Interviewer: The target is a peptidoglycan endopeptidase from Verrucomicrobiales, or possibly one domain of it, and the binder is a 92-residue minibinder.

The target sequence is: MLHNGKAIPPRNAPPQVKRAIAAANSLVNKPYRLGGGHRKHYDSHYDCSGSTSFVLKEAGLLTSTRHSKLFLNYGQKGAGDWISVYAKNGHVFMVICGLRFDTTGSGRRGEGPRWRVDGRNARNFLVRHPTGL

The starting binder is: EELEVEIQDDDEYDVDVNARREGGRIRFNVEIKDDDLGSLRLELEAPRGASGRNFTLRVLRQRGSLSASDFEIEVFQGRDPREVEVRVRRRR

Predicted complex (target, then binder):
Amino acid sequence: MLHNGKAIPPRNAPPQVKRAIAAANSLVNKPYRLGGGHRKHYDSHYDCSGSTSFVLKEAGLLTSTRHSKLFLNYGQKGAGDWISVYAKNGHVFMVICGLRFDTTGSGRRGEGPRWRVDGRNARNFLVRHPTGL
Amino acid sequence: EELEVEIQDDDEYDVDVNARREGGRIRFNVEIKDDDLGSLRLELEAPRGASGRNFTLRVLRQRGSLSASDFEIEVFQGRDPREVEVRVRRRR
């Protein structure tokens, strides 16, 4: 559920999922930049893998920042019940409680990571999830 | 030397990119696919420190109705010389 571009977590979501949503919400107004989030955890700009790493680190689900390719073996194979990470060489995005958190999309004016209600074609991505989620 | 790639597109197509440093230049192999419209395989070659549209482009393969002229493509090298970004957007 989105309100003003921010996601509201389900009441029954696990604590790690609530932390992930809060972390993602904190990035919504940040712009995109290659390398963003990789040199500093708290940064002024984020790229796709920097934003994904930030969210997972804030949730306690990742210990170090990864580039997109390194998410191909993250966690467990397949979609999660709460959190799914879609990765390919060159791009990564998340689906959390059915909402896509991503840096791509038409109609945005260079905006960085944000919530999207629409899906995307993900046929060339692998899907992973944090263990238990 | 294979480079770390970031792809920024408009979500409409399957876009895959590999980037390799070859001497003083960077070679990008860009593939754009759509179930209905076909596919393109492009080779871009840019000088070190490339920004924007400063590259040469060669169409290696084209199937269906997709054309290289349908897309605006930009390339950027990051502060880390092992990182590159490729932007692919449909022209309007």

Where do they meet?

Designer: Every structure and binding outcome here is a computational prediction, with no assay behind it. The site is mostly loops. Target Tyr32, Leu34 and His67 meet the binder's first and seventh strands, and target Gly90 pairs with the first strand's backbone. Target Arg100, Arg120 and Arg123 form salt bridges with binder aspartates. Each candidate is built on the best design so far, the template.

Interviewer: Does changing aspartate 9 to histidine and aspartate 14 to glutamate compromise binding relative to the template?

Designer: Yes, predicted binding suffers badly. In the template, binder Asp9 forms a salt bridge with target Arg120, while binder Asp14 pairs with target Arg123 and hydrogen-bonds to Asn121. The candidate cannot be placed reliably on the target, so its contacts cannot explain the loss.

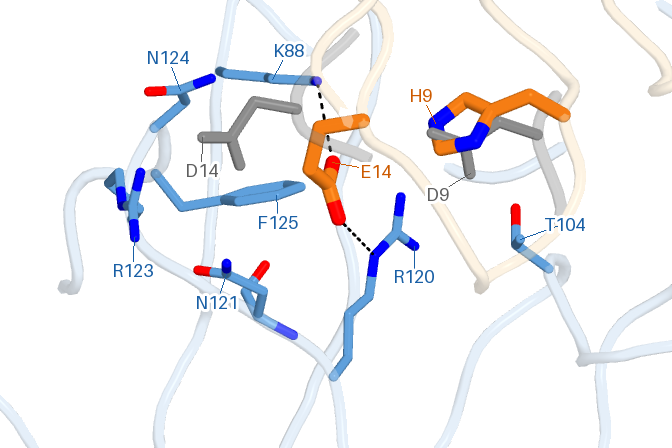
Aspartate 9 to histidine and aspartate 14 to glutamate near target Arg120 and Arg123, with old side chains gray, new ones orange and target residues blue. These views use one predicted model apiece and draw its polar contacts as dashes; the discussion ignores those that don't recur across predictions.

Interviewer: Would aspartate 10 to glutamate, with glutamate 83 to aspartate, hurt the binder's grip?

Designer: Yes, it is expected to weaken binding. On the seventh strand, the shorter Asp83 keeps target Leu34 but loses His67. Loop residue Glu10 only brushes the target, and binder Gln8 loses its hydrogen bonding to target Thr103. Reduced reach at 83 may contribute.

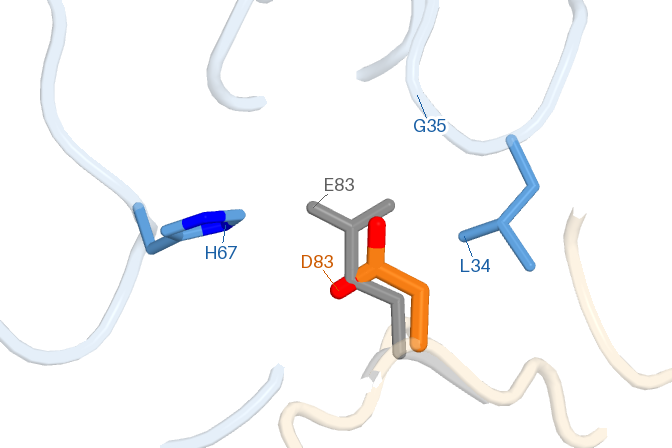
Glutamate 83 to aspartate, beside target Leu34, Gly35 and His67.

Interviewer: What is the expected affinity change for aspartate 35 to proline with glutamate 83 to methionine?

Designer: A predicted increase, so this becomes the template. Binder Met83 lies against target Gly35 as well as Leu34 and His67, a surface that plausibly suits a long nonpolar chain. In a binder loop, Pro35 still rests on target Arg123 but gives up the salt bridge. Either edit could supply the gain.

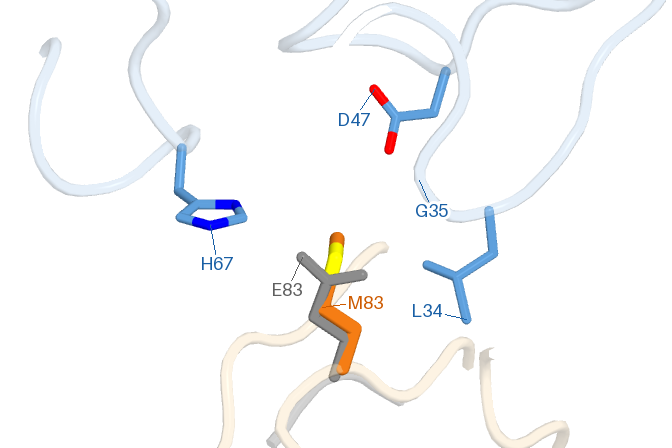
Glutamate 83 to methionine, beside target Leu34, Gly35 and His67.

Interviewer: With asparagine 18 to arginine and proline 35 to aspartate, is the candidate tighter or looser than the template?

Designer: Looser, as modelled. Binder Asp35 recovers the salt bridge to target Arg123, but binder Asp14 stops packing against that arginine. Position 18 only grazes target Asn89 either way. Proline may be the better fit at 35, though the other edit clouds that inference.

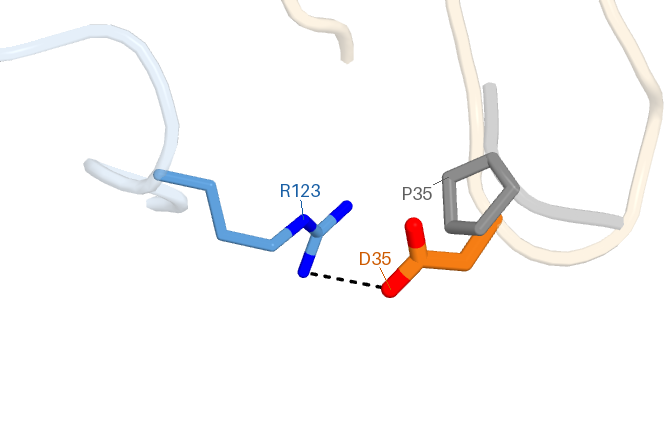
Proline 35 to aspartate, beside target Arg123.

Interviewer: Does isoleucine 7 to valine, with aspartate 14 to histidine, compromise binding?

Designer: Yes, computed binding falls sharply. Binder Val7 keeps the backbone pairing with target Gly90 but loses a hydrogen bond to His91. On the second strand, His14 loses the salt bridge to target Arg123 and the hydrogen bond to Asn121. Removing an acid beside an arginine is a likely cost.

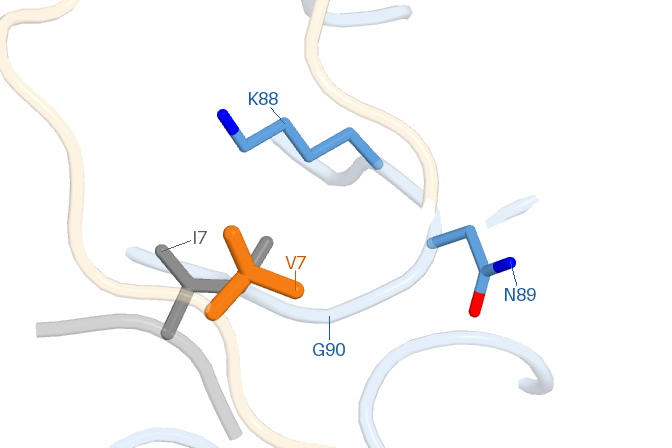
Isoleucine 7 to valine, near target Lys88, Asn89 and Gly90.

Interviewer: Would aspartate 9 to glutamine and aspartate 11 to glycine hurt the grip?

Designer: Yes, they are predicted to weaken it greatly. The binder's loop residue Asp11 pairs with target Arg100 and Arg120 and hydrogen-bonds to Thr104 and Gly105, whereas glycine holds no lasting contact. Binder Gln9 also gives up its salt bridge to target Arg120. This basic patch appears to need negative partners.

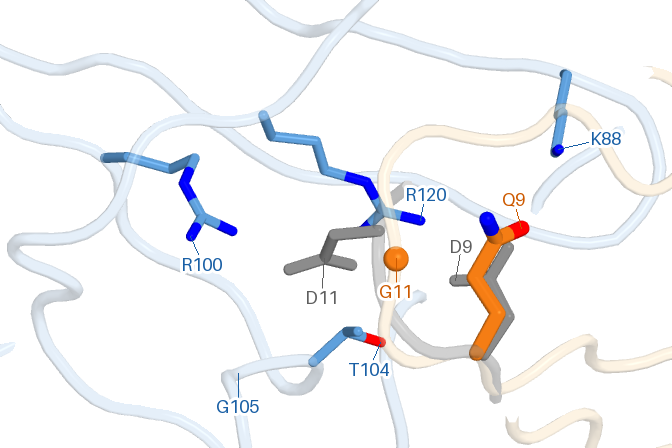
Aspartate 9 to glutamine and aspartate 11 to glycine, near target Arg100, Thr104 and Arg120.

Interviewer: What affinity change is expected for glycine 78 to proline?

Designer: A predicted decrease. This binder loop position goes from skimming target Leu34 to packing against it, while binder Glu6 loses a hydrogen bond to the backbone of target Cys48. Proline's rigid ring may restrict a loop that benefits from glycine's flexibility.

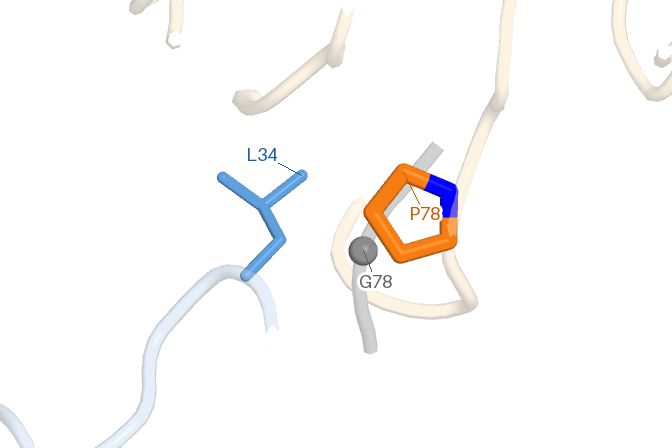
Glycine 78 to proline, beside target Leu34.

Interviewer: Do valine 5 to tyrosine and glutamate 12 to asparagine make a tighter or looser binder?

Designer: Much looser, by prediction. On the first strand, Tyr5 keeps valine's contact with target Gly90 and adds packing and a hydrogen bond with Asn89. Loop position 12 has no stable contact before or after. The contacts do not explain this loss.

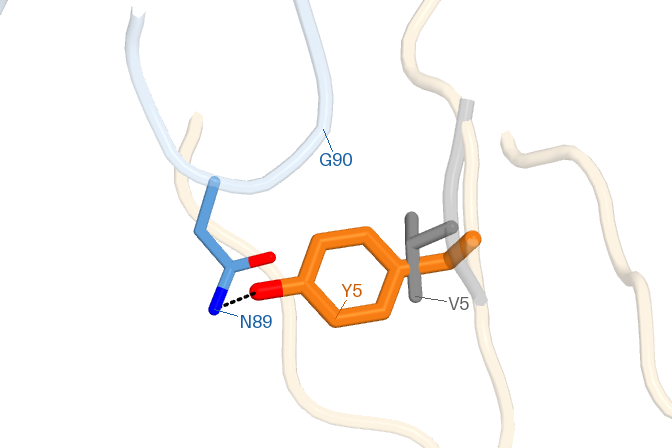
Valine 5 to tyrosine, beside target Asn89 and Gly90.

Interviewer: Does methionine 83 to valine, with valine 84 to serine, compromise binding?

Designer: Yes, severely in the model. Binder Val83 touches target Leu34 but no longer reaches Gly35 or His67, and binder Glu6 loses its hydrogen bond to target Tyr32. Position 84 hardly meets the target either way, although serine could make its strand less stable.

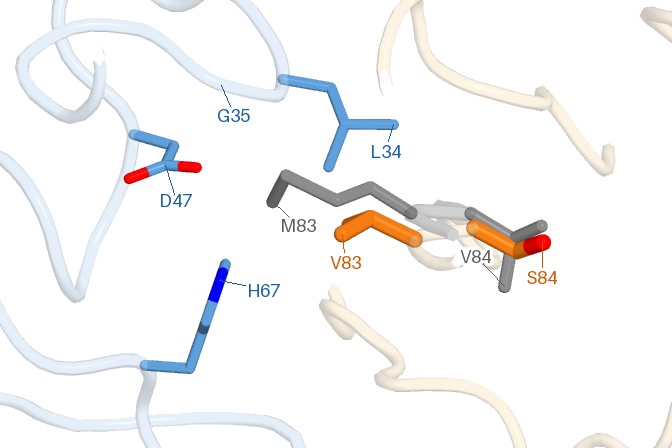
Methionine 83 to valine and valine 84 to serine, near target Leu34, Gly35 and His67.

Interviewer: Would lysine 33 to glutamate and methionine 83 to glutamate hurt the grip?

Designer: No, predicted binding holds about steady, and the template stays. Binder Glu83 loses target Gly35 but still spans Leu34 and His67, while binder Glu33 comes just within reach of target Arg123. Length may matter more than nonpolar character at 83, unless the edits offset each other.

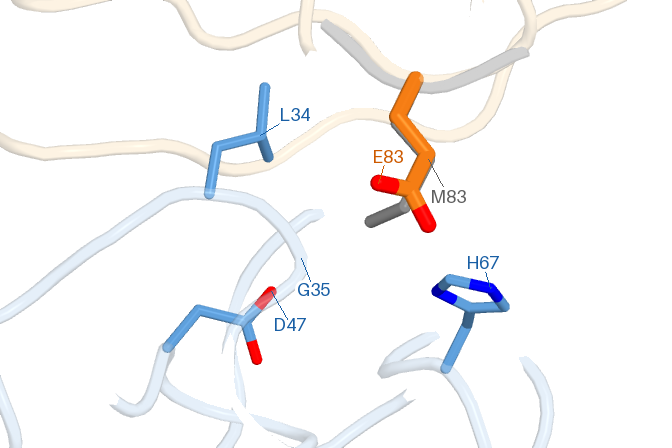
Methionine 83 to glutamate, beside target Leu34, Gly35 and His67.

Interviewer: What is the expected affinity change for aspartate 14 to asparagine?

Designer: A large predicted decrease. Binder Asn14 still rests against target Asn124 but loses the Arg123 salt bridge and the Asn121 hydrogen bond. Contacts shift elsewhere too, with binder Glu6 losing hydrogen bonds to target Tyr32 and Cys48. Because this lone edit roughly preserves size, it points to the charge at 14 as important.

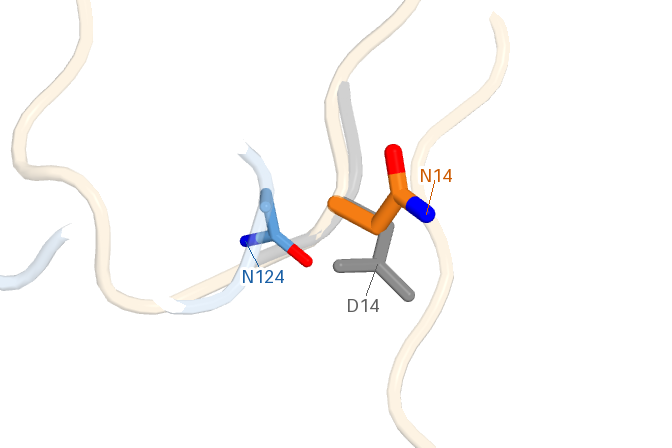
Aspartate 14 to asparagine near target Asn124, with the old binder laid onto the new pose.

Interviewer: Is the candidate with glutamate 6 to aspartate and aspartate 34 to glutamate tighter or looser?

Designer: Neither. Computed affinity roughly matches the template, which is kept. Binder Asp6 retains the hydrogen bond to target Tyr32, loses those to Ser49 and Cys48, and still puts a negative charge near target Asp47. Binder position 34 loses only a marginal contact with target Arg123.

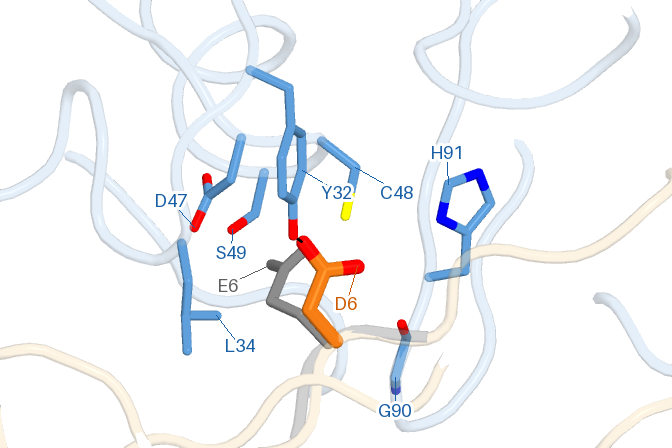
Glutamate 6 to aspartate, near target Tyr32, Asp47 and Ser49.

Interviewer: Does glutamine 77 to lysine, with methionine 83 to alanine, compromise binding?

Designer: Yes, modelled binding weakens. Binder Ala83 keeps target Leu34 but loses Gly35 and His67, while position 77 stays at the fringe of target Leu34. This fits the other short side chains at 83, though each comes with another edit.

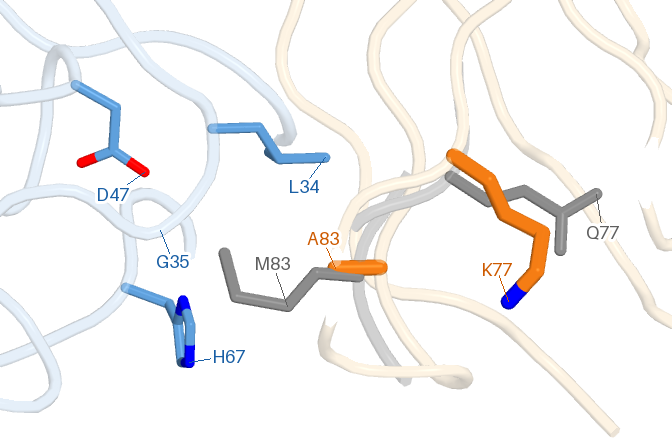
Glutamine 77 to lysine and methionine 83 to alanine, near target Leu34 and His67.

Interviewer: Would glutamine 8 to methionine and aspartate 11 to glutamate hurt the grip?

Designer: No, they are predicted to improve it, and both enter the template. On the first strand, Met8 keeps target Tyr32 and trades a hydrogen bond to Thr103 for packing against Thr104 and Glu111. Binder Glu11 preserves the salt bridges to target Arg100 and Arg120. Broader packing with the charge retained may explain the gain, but neither edit is isolated.

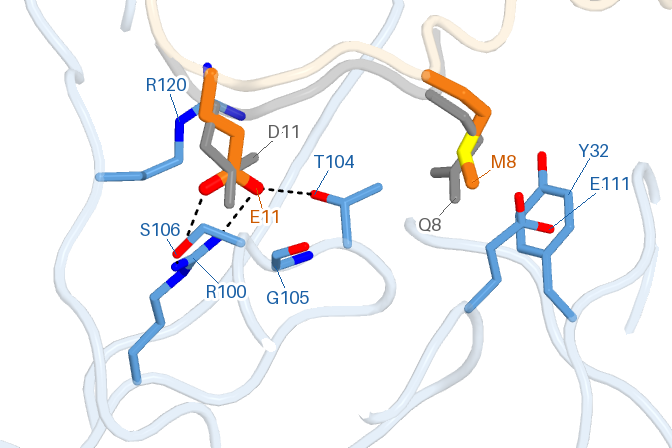
Glutamine 8 to methionine and aspartate 11 to glutamate, near target Tyr32, Arg100, Thr104 and Arg120.

Interviewer: What affinity change is expected for glutamate 6 to asparagine?

Designer: A computed increase, and the edit is carried forward. Binder Glu6 sits close to target Asp47, acid against acid. Neutral Asn6 hydrogen-bonds to that aspartate and keeps target Tyr32 and Leu34, though it loses Ser49 and Cys48. Binder Glu85 also gains a hydrogen bond to target Tyr32. Replacing repulsion with a hydrogen bond would explain why asparagine helps where the candidate with aspartate shows no gain.

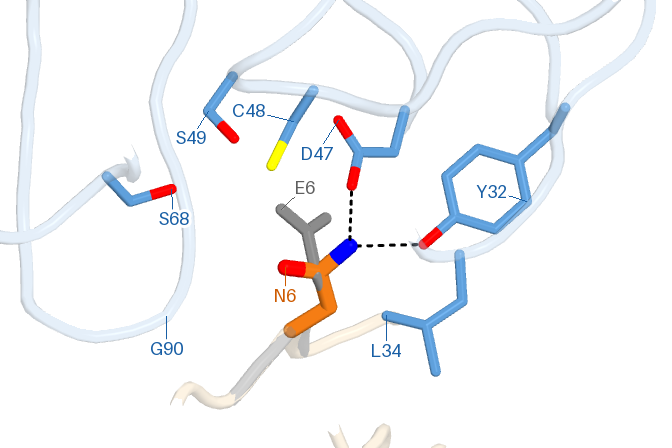
Glutamate 6 to asparagine, near target Tyr32, Leu34 and Asp47.

Interviewer: With valine 17 to glutamine and methionine 83 to valine, is binding tighter or looser?

Designer: Far looser, as predicted. In the template, binder Val17 only brushes target Asn89, while binder Met83 covers target Leu34, Gly35 and His67. No dependable bound arrangement emerges for the candidate, so lost reach at 83 is only a guess at the cause.

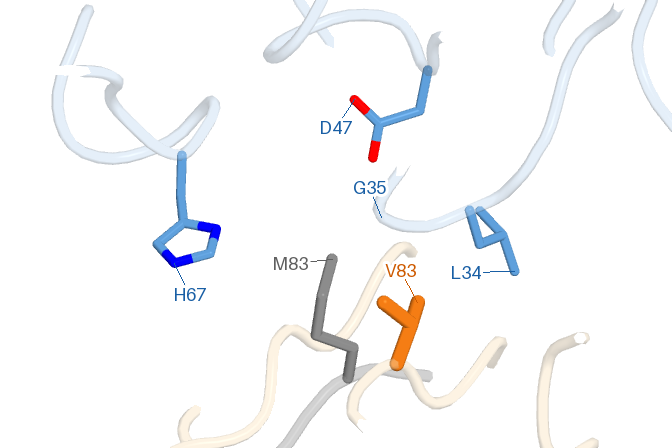
Methionine 83 to valine, near target Leu34, Gly35 and His67.

Interviewer: Does isoleucine 7 to tyrosine compromise binding?

Designer: Yes, the predicted loss is large. Binder Tyr7 keeps the backbone pairing with target Gly90 and adds packing against Lys88 and His91, but binder Val15 loses its backbone hydrogen bond to target Asn124. The bulky ring may disturb how the neighboring strand sits.

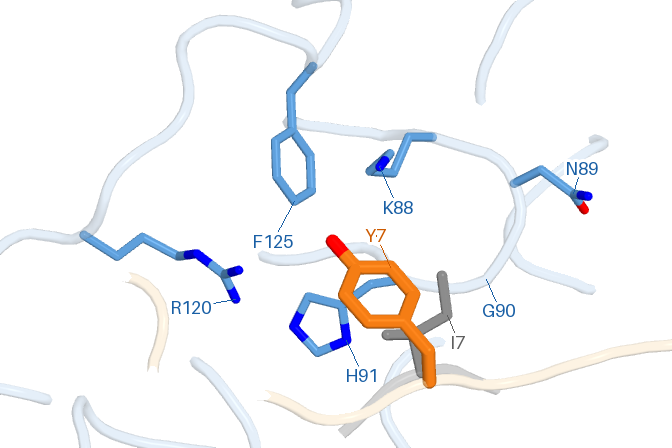
Isoleucine 7 to tyrosine, near target Lys88, Gly90 and His91.

Interviewer: Would glutamate 12 to tyrosine and glutamate 85 to lysine hurt the grip?

Designer: Yes, binding is expected to weaken. On the seventh strand, Lys85 gains a salt bridge to target Glu111 but loses the hydrogen bond to Tyr32. The binder backbone around Tyr12 gains hydrogen bonds to target Asn121. The lost bond may matter, but with those gains the contacts give no clear explanation.

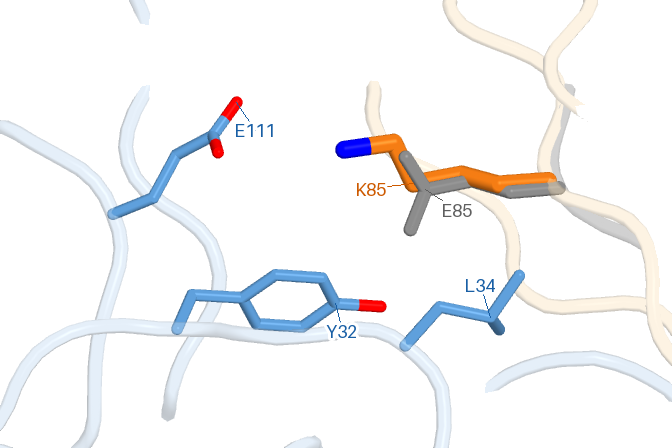
Glutamate 85 to lysine, near target Tyr32, Leu34 and Glu111.

Interviewer: What is the expected affinity change for valine 5 to alanine with glutamate 11 to leucine?

Designer: A modelled decrease. Binder Leu11 lies against target Thr104, Gly105, Ser106 and Arg120 but cannot keep the salt bridge to Arg100. Position 5 makes only glancing contact either way. Extra packing seems a poor substitute for the charge at 11, though alanine may share the blame.

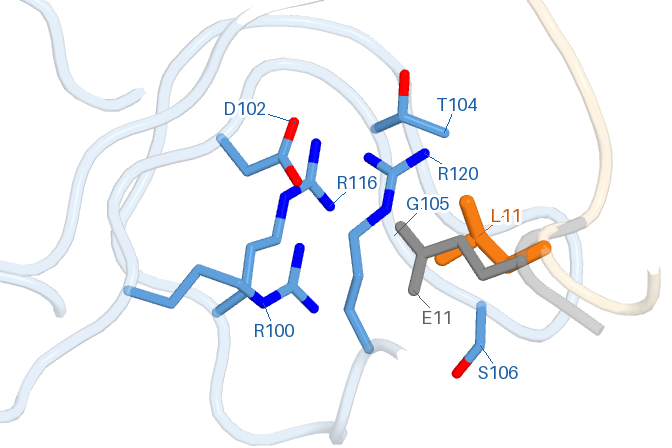
Glutamate 11 to leucine, near target Arg100, Thr104 and Arg120.

Interviewer: Which design comes out best overall?

Designer: The one combining glutamate 6 to asparagine, glutamine 8 to methionine, aspartate 11 to glutamate, aspartate 35 to proline and glutamate 83 to methionine. It is predicted to bind far better than the start, with a confidently modelled interface.

Its sequence is: EELEVNIMDDEEYDVDVNARREGGRIRFNVEIKDPDLGSLRLELEAPRGASGRNFTLRVLRQRGSLSASDFEIEVFQGRDPRMVEVRVRRRR

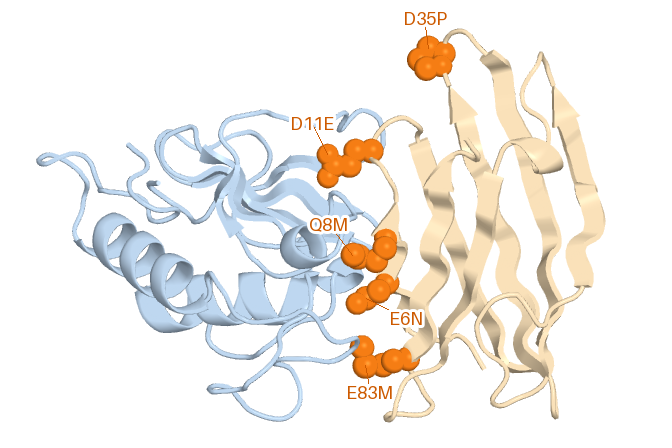
The whole final complex, with the target pale blue, the binder pale orange and side chains that differ from the start as orange spheres.

Interviewer: What does this target want from a binder?

Designer: The predictions favor acids at binder positions 9, 11 and 14, facing target Arg120, Arg100 and Arg123. The clearest case is Asp14, where even asparagine costs a great deal. Beside target Asp47, they favor a neutral hydrogen-bonding side chain, asparagine, at binder position 6.

They also favor keeping binder Ile7, whose backbone pairs with target Gly90. Long side chains seem to suit position 8, against target Tyr32 and Thr104, and position 83, across target Leu34 and His67. Methionine serves at both, though glutamate may do as well at 83. Support for these, and for binder Pro35 and Glu85, comes only from paired edits.

The predictions argue against removing the acids that face the arginines, shortening 83, putting tyrosine at 7 or putting proline at 78. Added contact is an unreliable guide here, since several candidates gain packing or hydrogen bonds and still lose predicted affinity.